# Binding the N-terminal strand of a SET domain methyltransferase

A phenylalanine on one of the target's strands sits at the heart of this site, between an extended N-terminal segment and a patch of polar loop residues. The target is a SET domain-containing protein-lysine N-methyltransferase from the Bacteroidota/Chlorobiota group, and the binder is a 94-residue miniprotein.

Target sequence: MTNLTYLLTDFSRLLFIKKSNIPRAGLGLYTSKKILKGEIIAEYQGKIYSWDKCLERAYDEDKEGYVFYIDKEHCIDAYDYPESLARYANDAEGYYRVKGIKNNSEYITKNGSVFIVATCDINSYSEIFTPYGEQYWEDFEPDDDMD

Starting binder: SLIDRAIELLEDIRAGIESEAFAEKIDEVIADLRERKAEWESKGVPQILLQFQEDDDGRMLLELDVAVIDGNDIEVVEYVILMDSDGNVTAYVR

Co-folded model of the target and the binder:
Amino acid sequence: MTNLTYLLTDFSRLLFIKKSNIPRAGLGLYTSKKILKGEIIAEYQGKIYSWDKCLERAYDEDKEGYVFYIDKEHCIDAYDYPESLARYANDAEGYYRVKGIKNNSEYITKNGSVFIVATCDINSYSEIFTPYGEQYWEDFEPDDDMD
Amino acid sequence: SLIDRAIELLEDIRAGIESEAFAEKIDEVIADLRERKAEWESKGVPQILLQFQEDDDGRMLLELDVAVIDGNDIEVVEYVILMDSDGNVTAYVR
Repeated sequence: MTNLTYLLTDFSRLLFIKKSNIPRAGLGLYTSKKILKGEIIAEYQGKIYSWDKCLERAYDEDKEGYVFYIDKEHCIDAYDYPESLARYANDAEGYYRVKGIKNNSEYITKNGSVFIVATCDINSYSEIFTPYGEQYWEDFEPDDDMD
Repeated sequence: SLIDRAIELLEDIRAGIESEAFAEKIDEVIADLRERKAEWESKGVPQILLQFQEDDDGRMLLELDVAVIDGNDIEVVEYVILMDSDGNVTAYVR
């Protein structure tokens, strides 16, 4: 019985990306090591814009899909930040769901920064899931479910 | 480079493979990596994940995920080689 895993990366050695276990979700965020409940997993890094500016970027420049909404004057746009791995975290309890897969982290906003924080222990090589909130899914169109 | 390191790991795994069919598929992955190396490295290759499993029934699974920067996104090319307990080998790329 043999089981080998090699993660070769310029990213954080803790986190990596792989196809998500959630259908139609594209890539997902994974941990290479066990994460304990309450640990900070990642920061949602990006540029701060107003919501109106984020909409302008989406409609006029086709730069959409990676915006974290804090309020109408403070949104974190990670579109130009592919190495901001938090942008790849999916919601396990959104539109597409798999039996037995639940969210295991949450977003915590503090002083204009957004962090993903574990809500339970997360085993090594497991996908990290965080709820996006009901507002996100109310506007969701299935053909635009790429992360 | 991460691609060169992945090739070295694939060669190490290949050296331990008794199935000629499975080893041939590993050689095909190595050849494709060599062919694509220059293009992918010009864009950026921030991550490669290589996984290999062999169970007591002789089943084998090799997965190689190559992340390539494509503008403001990352694309993942996934190579899969699997062998069932009867020695039948299937391989694909997506």

All structures and effects here come from computer prediction, and none has been measured. The binder's first strand pairs with the target's N-terminal strand through backbone hydrogen bonds, flanked by contacts from its first helix and third strand. Each round tests one replacement in the binder against the working design, the best so far.

## Along the paired strands

What does Q51I do to a glutamine that rests on the target's Thr5 and hydrogen-bonds to its Lys18? The design ranks about the same and is set aside. Isoleucine only grazes the target's Leu4 and Thr5, while binder Gln53 picks up target Asn3. The bond to the lysine appears dispensable.

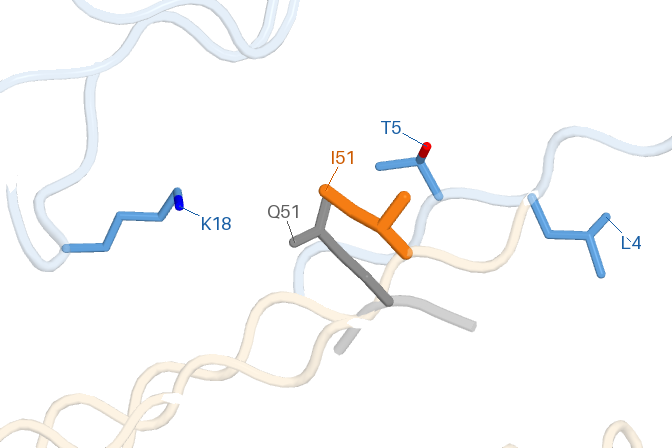
Q51I beside target Leu4, Thr5 and Lys18, with the old side chain gray, the new one orange and target residues blue. Only one of the repeated predictions is pictured each time, with dashes for its possible hydrogen bonds; the description keeps to bonds found in a majority of the models.

Binder Leu49 lies against the target's Leu7 and Phe16, so what follows from L49G? Predicted affinity is far lower, and no reliable pose emerges. Glycine probably both removes hydrophobic contact and loosens the strand.

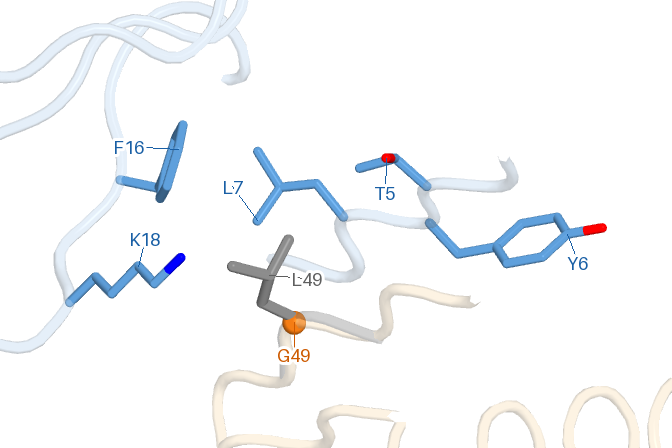
L49G laid onto the earlier pose, near target Leu7 and Phe16.

How does L49A fare at the same contact with target Leu7 and Phe16? It too ranks far worse, with its placement uncertain. Alanine is less flexible than glycine, so the shared problem is likely the loss of side-chain bulk. Leucine stays.

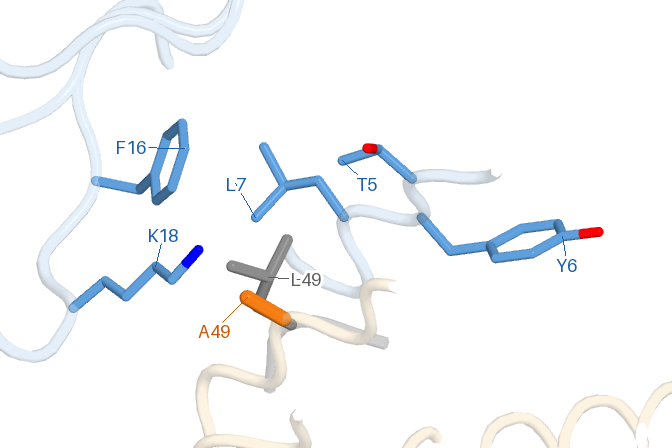
L49A with target Leu7, Phe16 and Lys18.

What happens with P46A, where the binder's proline makes a backbone hydrogen bond to target Thr9? Predicted affinity drops, and the complex is not modelled with confidence. Alanine could offer the same backbone oxygen, so the original contact does not explain the loss. Proline is retained.

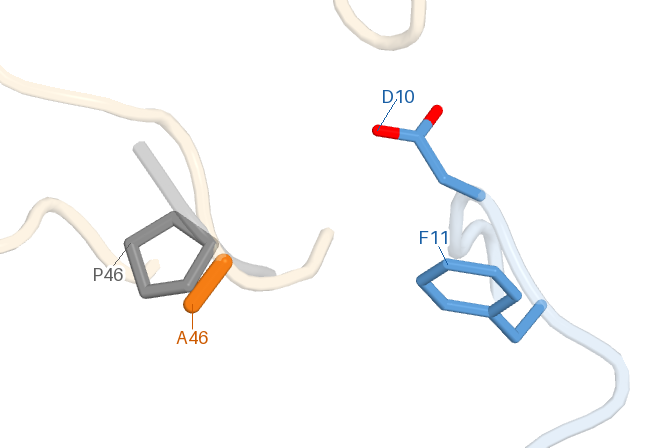
P46A near target Asp10 and Phe11.

What if Q51D puts an acid in place of the glutamine touching target Thr5 and Lys18? The design ranks worse and has no dependable pose, so it is dropped. Aspartate might seem a natural partner for lysine, but it is short and poorly suited to strands, which may matter more here.

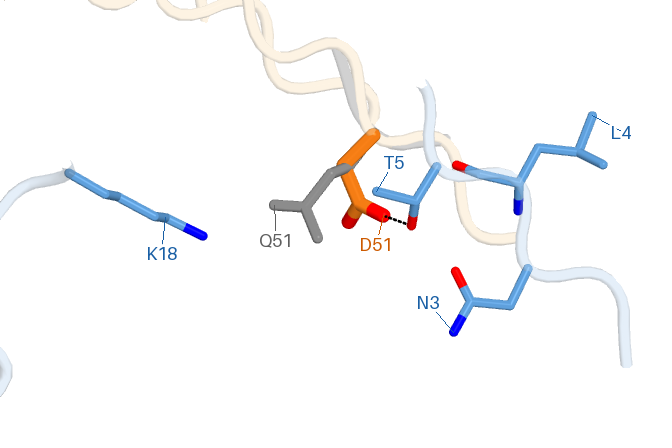
Q51D with target Asn3, Leu4, Thr5 and Lys18.

## Around the edges of the site

Asp65, on the binder's second strand, just brushes target Lys18; what is the effect of D65F? Predicted affinity falls sharply, and the aspartate stays. There is no trustworthy pose to inspect, but a large nonpolar ring may crowd the lysine while removing a favorable nearby charge.

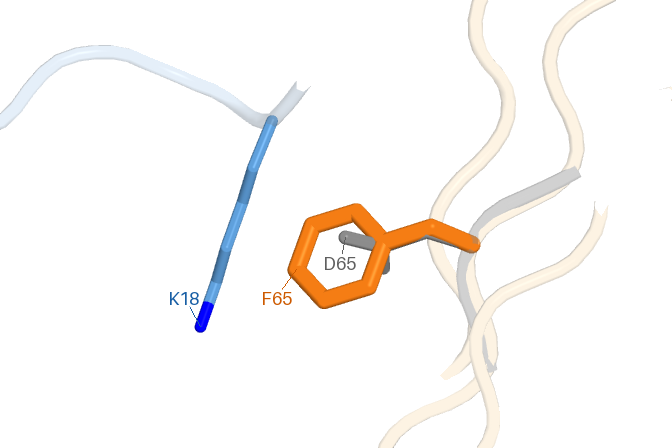
D65F laid onto the earlier pose, beside target Lys18.

How does the binder's first helix respond to L2T, at a leucine resting on target Leu8 and Thr9? The ranking hardly moves, and the replacement is not adopted. Threonine touches the same residues, suggesting that a smaller, more polar side chain suffices.

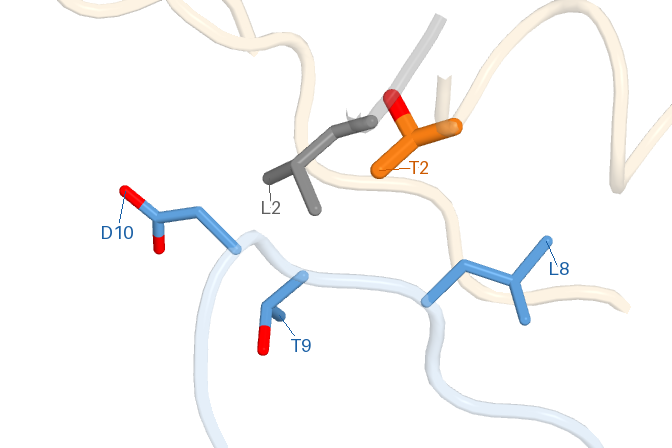
L2T with target Leu8, Thr9 and Asp10.

What does P46Q make of the proline whose backbone bonds to target Thr9? Predicted affinity is essentially unchanged, so proline remains. Glutamine skims the target's Thr9, Arg13 and Leu85, and binder Asp73 and Ile74 gain hydrogen bonds to target Tyr88. Proline's ring is apparently not required, though why glutamine is tolerated better than alanine is unclear.

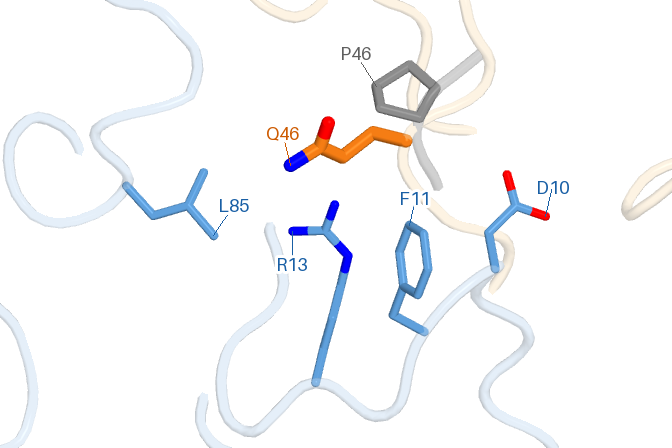
P46Q near target Asp10, Phe11, Arg13 and Leu85.

Binder Ile69 makes only glancing contact with target Glu83, so how does I69V turn out? It ranks worse, lacks a convincing pose and is discarded. So faint a contact hardly accounts for this; the missing methyl group may help support the binder's own structure.

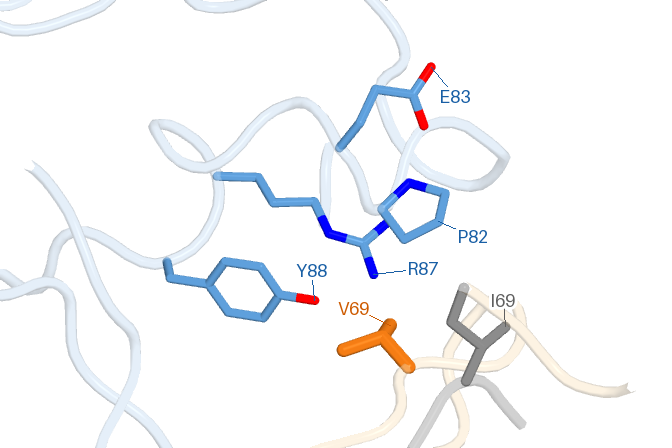
I69V near target Pro82, Glu83, Arg87 and Tyr88.

## The strand pair and its neighboring surface

What comes of E54V, at a glutamate paired backbone to backbone with target Thr2? Predicted affinity holds level, and glutamate is kept. Valine preserves the pairing and adds packing on Thr2, while binder Phe52 loses that threonine and binder Asn72 loses its packing on target Tyr79. This position seems to work mainly through its backbone.

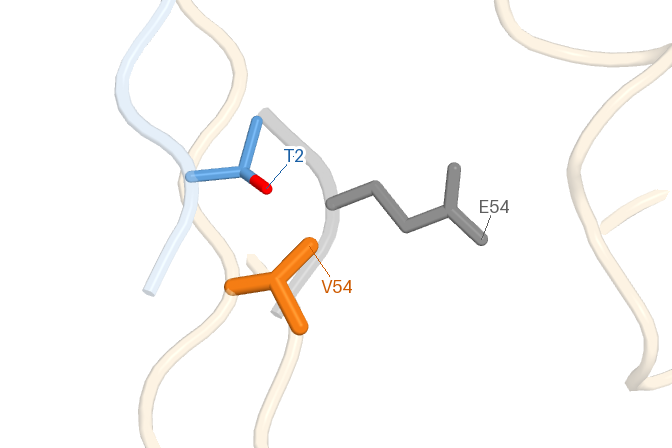
E54V beside target Thr2.

What does L49F do at the leucine lying on target Leu7 and Phe16? Predicted affinity is higher, and this becomes the working design. The ring gives up Leu7 but spans the target's Thr5, Phe16, Lys18 and Tyr125. Binder Asp65 gains a hydrogen bond to the backbone of target Lys19, and binder Glu78 settles against that lysine. Given the glycine and alanine results, this surface likely rewards a large hydrophobic side chain.

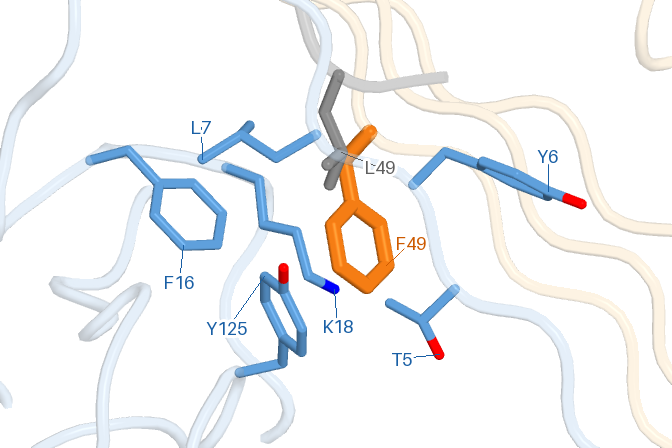
L49F with target Thr5, Leu7, Phe16, Lys18 and Tyr125.

How does F49Y, which adds a hydroxyl to the ring touching target Thr5, Phe16, Lys18 and Tyr125, compare? It ranks about equally, so phenylalanine stays. Tyrosine covers the same residues, and binder Gln51 loses a hydrogen bond to target Thr5. The ring seems to do the work, with no evident benefit from the hydroxyl.

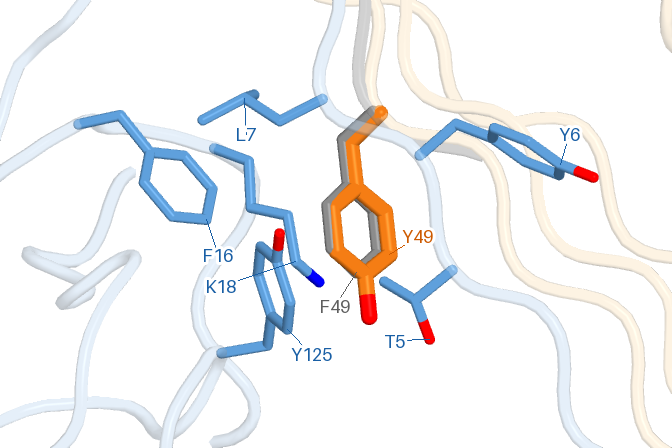
F49Y with target Thr5, Phe16, Lys18 and Tyr125.

Binder Gln47 touches the target's Leu7, Thr9 and Phe16 and hydrogen-bonds to its Ile17 backbone; what results from shortening it with Q47N? The design ranks better, and asparagine is carried forward. It keeps only the Phe16 contact and the Ile17 bond. Farther away, binder Asn72 exchanges hydrogen bonds, gaining one to target Asp80, and binder Asp73 bonds to target Tyr66. The shorter amide may reach Ile17 with less strain, letting the binder seat more comfortably.

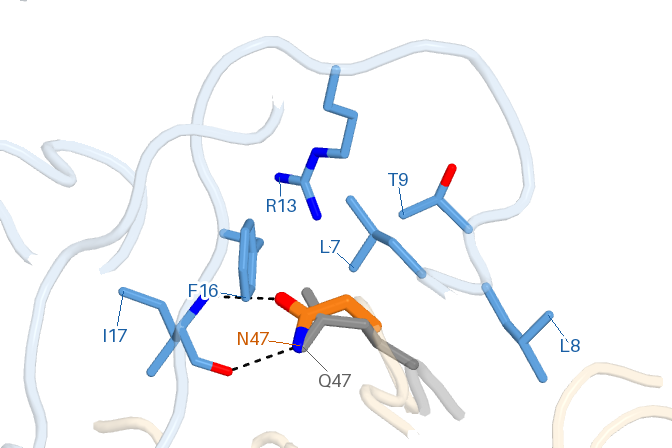
Q47N with target Leu7, Thr9, Phe16 and Ile17.

## The binder's third strand

What happens when V76L enlarges a valine nestled against target Lys18, Lys19 and Leu27? Predicted affinity is much lower, and valine is retained. Leucine keeps Lys19 and Leu27 but loses Lys18. Binder Asn47 loses both of its contacts, and binder Asp65 its bond to target Lys19. The longer side chain probably wedges the surfaces apart, at a cost that new contacts from binder Ile69 and Asn72 do not repay.

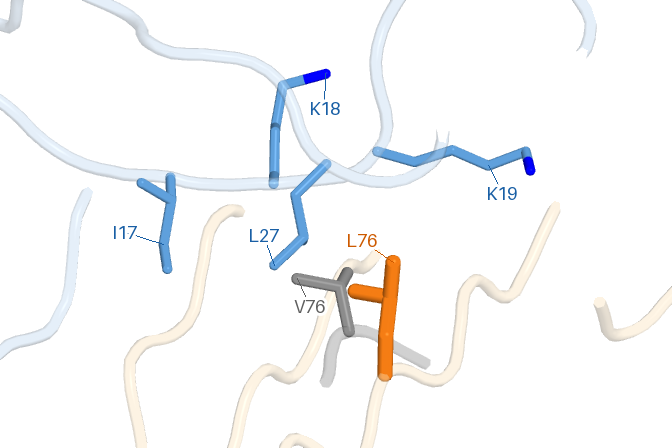
V76L with target Ile17, Lys18, Lys19 and Leu27.

## From the target's N-terminus to the loop beyond

Binder Asp56 hydrogen-bonds to the backbone of target Met1, so what does D56G change? The ranking is much as before, and the working design stands. Glycine makes only a faint contact with Met1. A bond to a chain end, which is often mobile, probably contributes little.

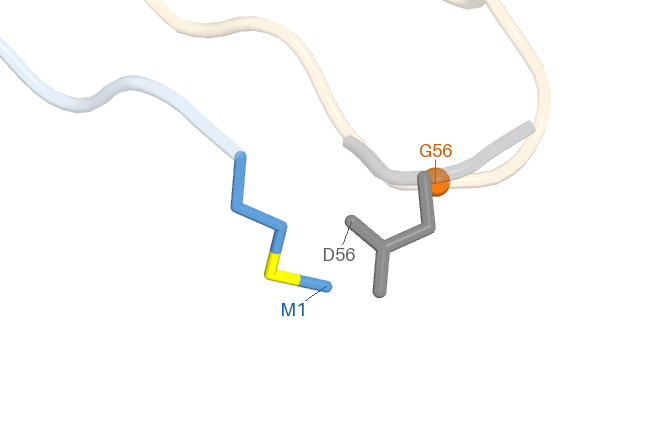
D56G beside target Met1.

How does Q51E fare, now that the glutamine's contact is a hydrogen bond to target Thr5? Predicted affinity stays about level, and glutamine remains. Glutamate lightly touches the target's Asn3, Leu4 and Thr5 without making that bond. Since glutamate and isoleucine are both tolerated, aspartate's earlier loss more likely reflects shape or strand preference than charge.

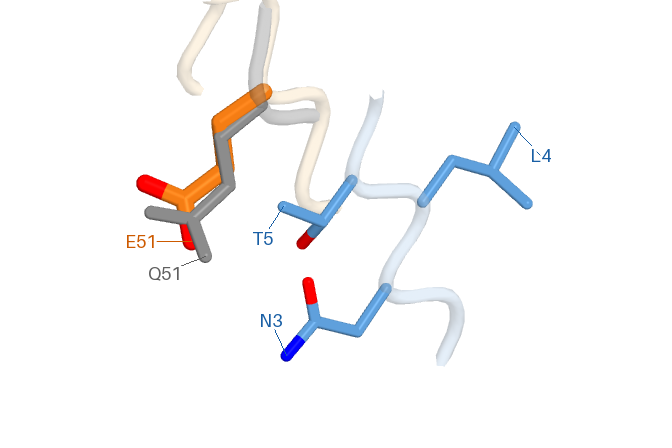
Q51E with target Asn3, Leu4 and Thr5.

What does P46Q do in the present working design, where the proline's backbone bonds to target Arg13? This time the design ranks better, and the replacement is kept. Glutamine again only skims the target's Thr9, Arg13 and Leu85, so its contacts do not explain the gain. The same replacement was neutral before L49F and Q47N, which suggests that its value depends on its neighbors.

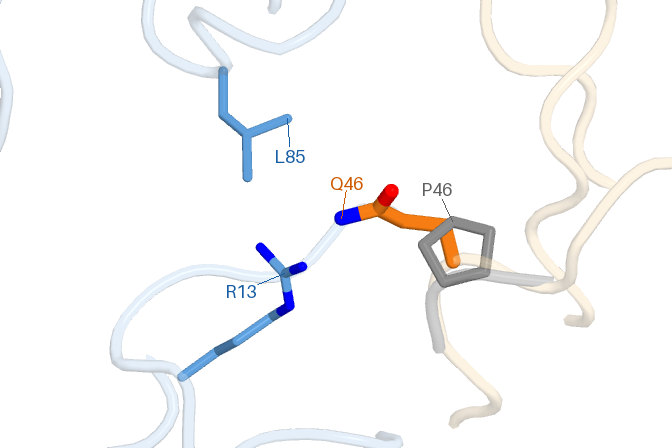
P46Q near target Arg13 and Leu85.

## What this target wants from a binder

The best design carries P46Q/Q47N/L49F. It ranks far better than the starting binder, and its interface is predicted with confidence.

Final binder: SLIDRAIELLEDIRAGIESEAFAEKIDEVIADLRERKAEWESKGVQNIFLQFQEDDDGRMLLELDVAVIDGNDIEVVEYVILMDSDGNVTAYVR

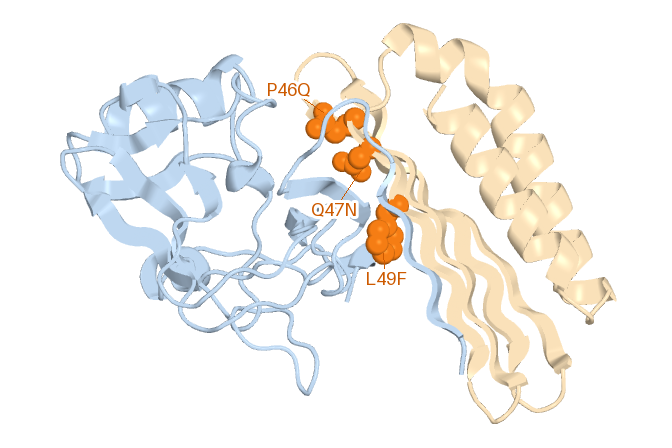
The final complex, with the target pale blue, the binder pale orange and the side chains that differ from the start as orange spheres.

The predictions favor a paired strand, with binder Ile48, Leu50, Phe52 and Glu54 bonding backbone to backbone with target Leu8, Tyr6, Leu4 and Thr2. On that strand they favor an aromatic ring at position 49, over target Phe16 and Tyr125, and a short amide at 47 to reach the target's Ile17 backbone. Glutamine at 46 helps once those are in place.

Beside the strand, the models prefer compact valine at binder position 76, aspartate at 65 near target Lys18 and Lys19, and isoleucine at 69. Binder Asn72, Asp73 and Ile74 form a further anchor around target Asp80, Arg87 and Tyr88, though they were never varied.

Binder positions 2, 54 and 56 tolerate the replacements tried, and 51 accepts isoleucine or glutamate. The predictions argue most strongly against a tiny residue at 49, phenylalanine at 65 and leucine at 76, and also against alanine at 46, aspartate at 51 and valine at 69.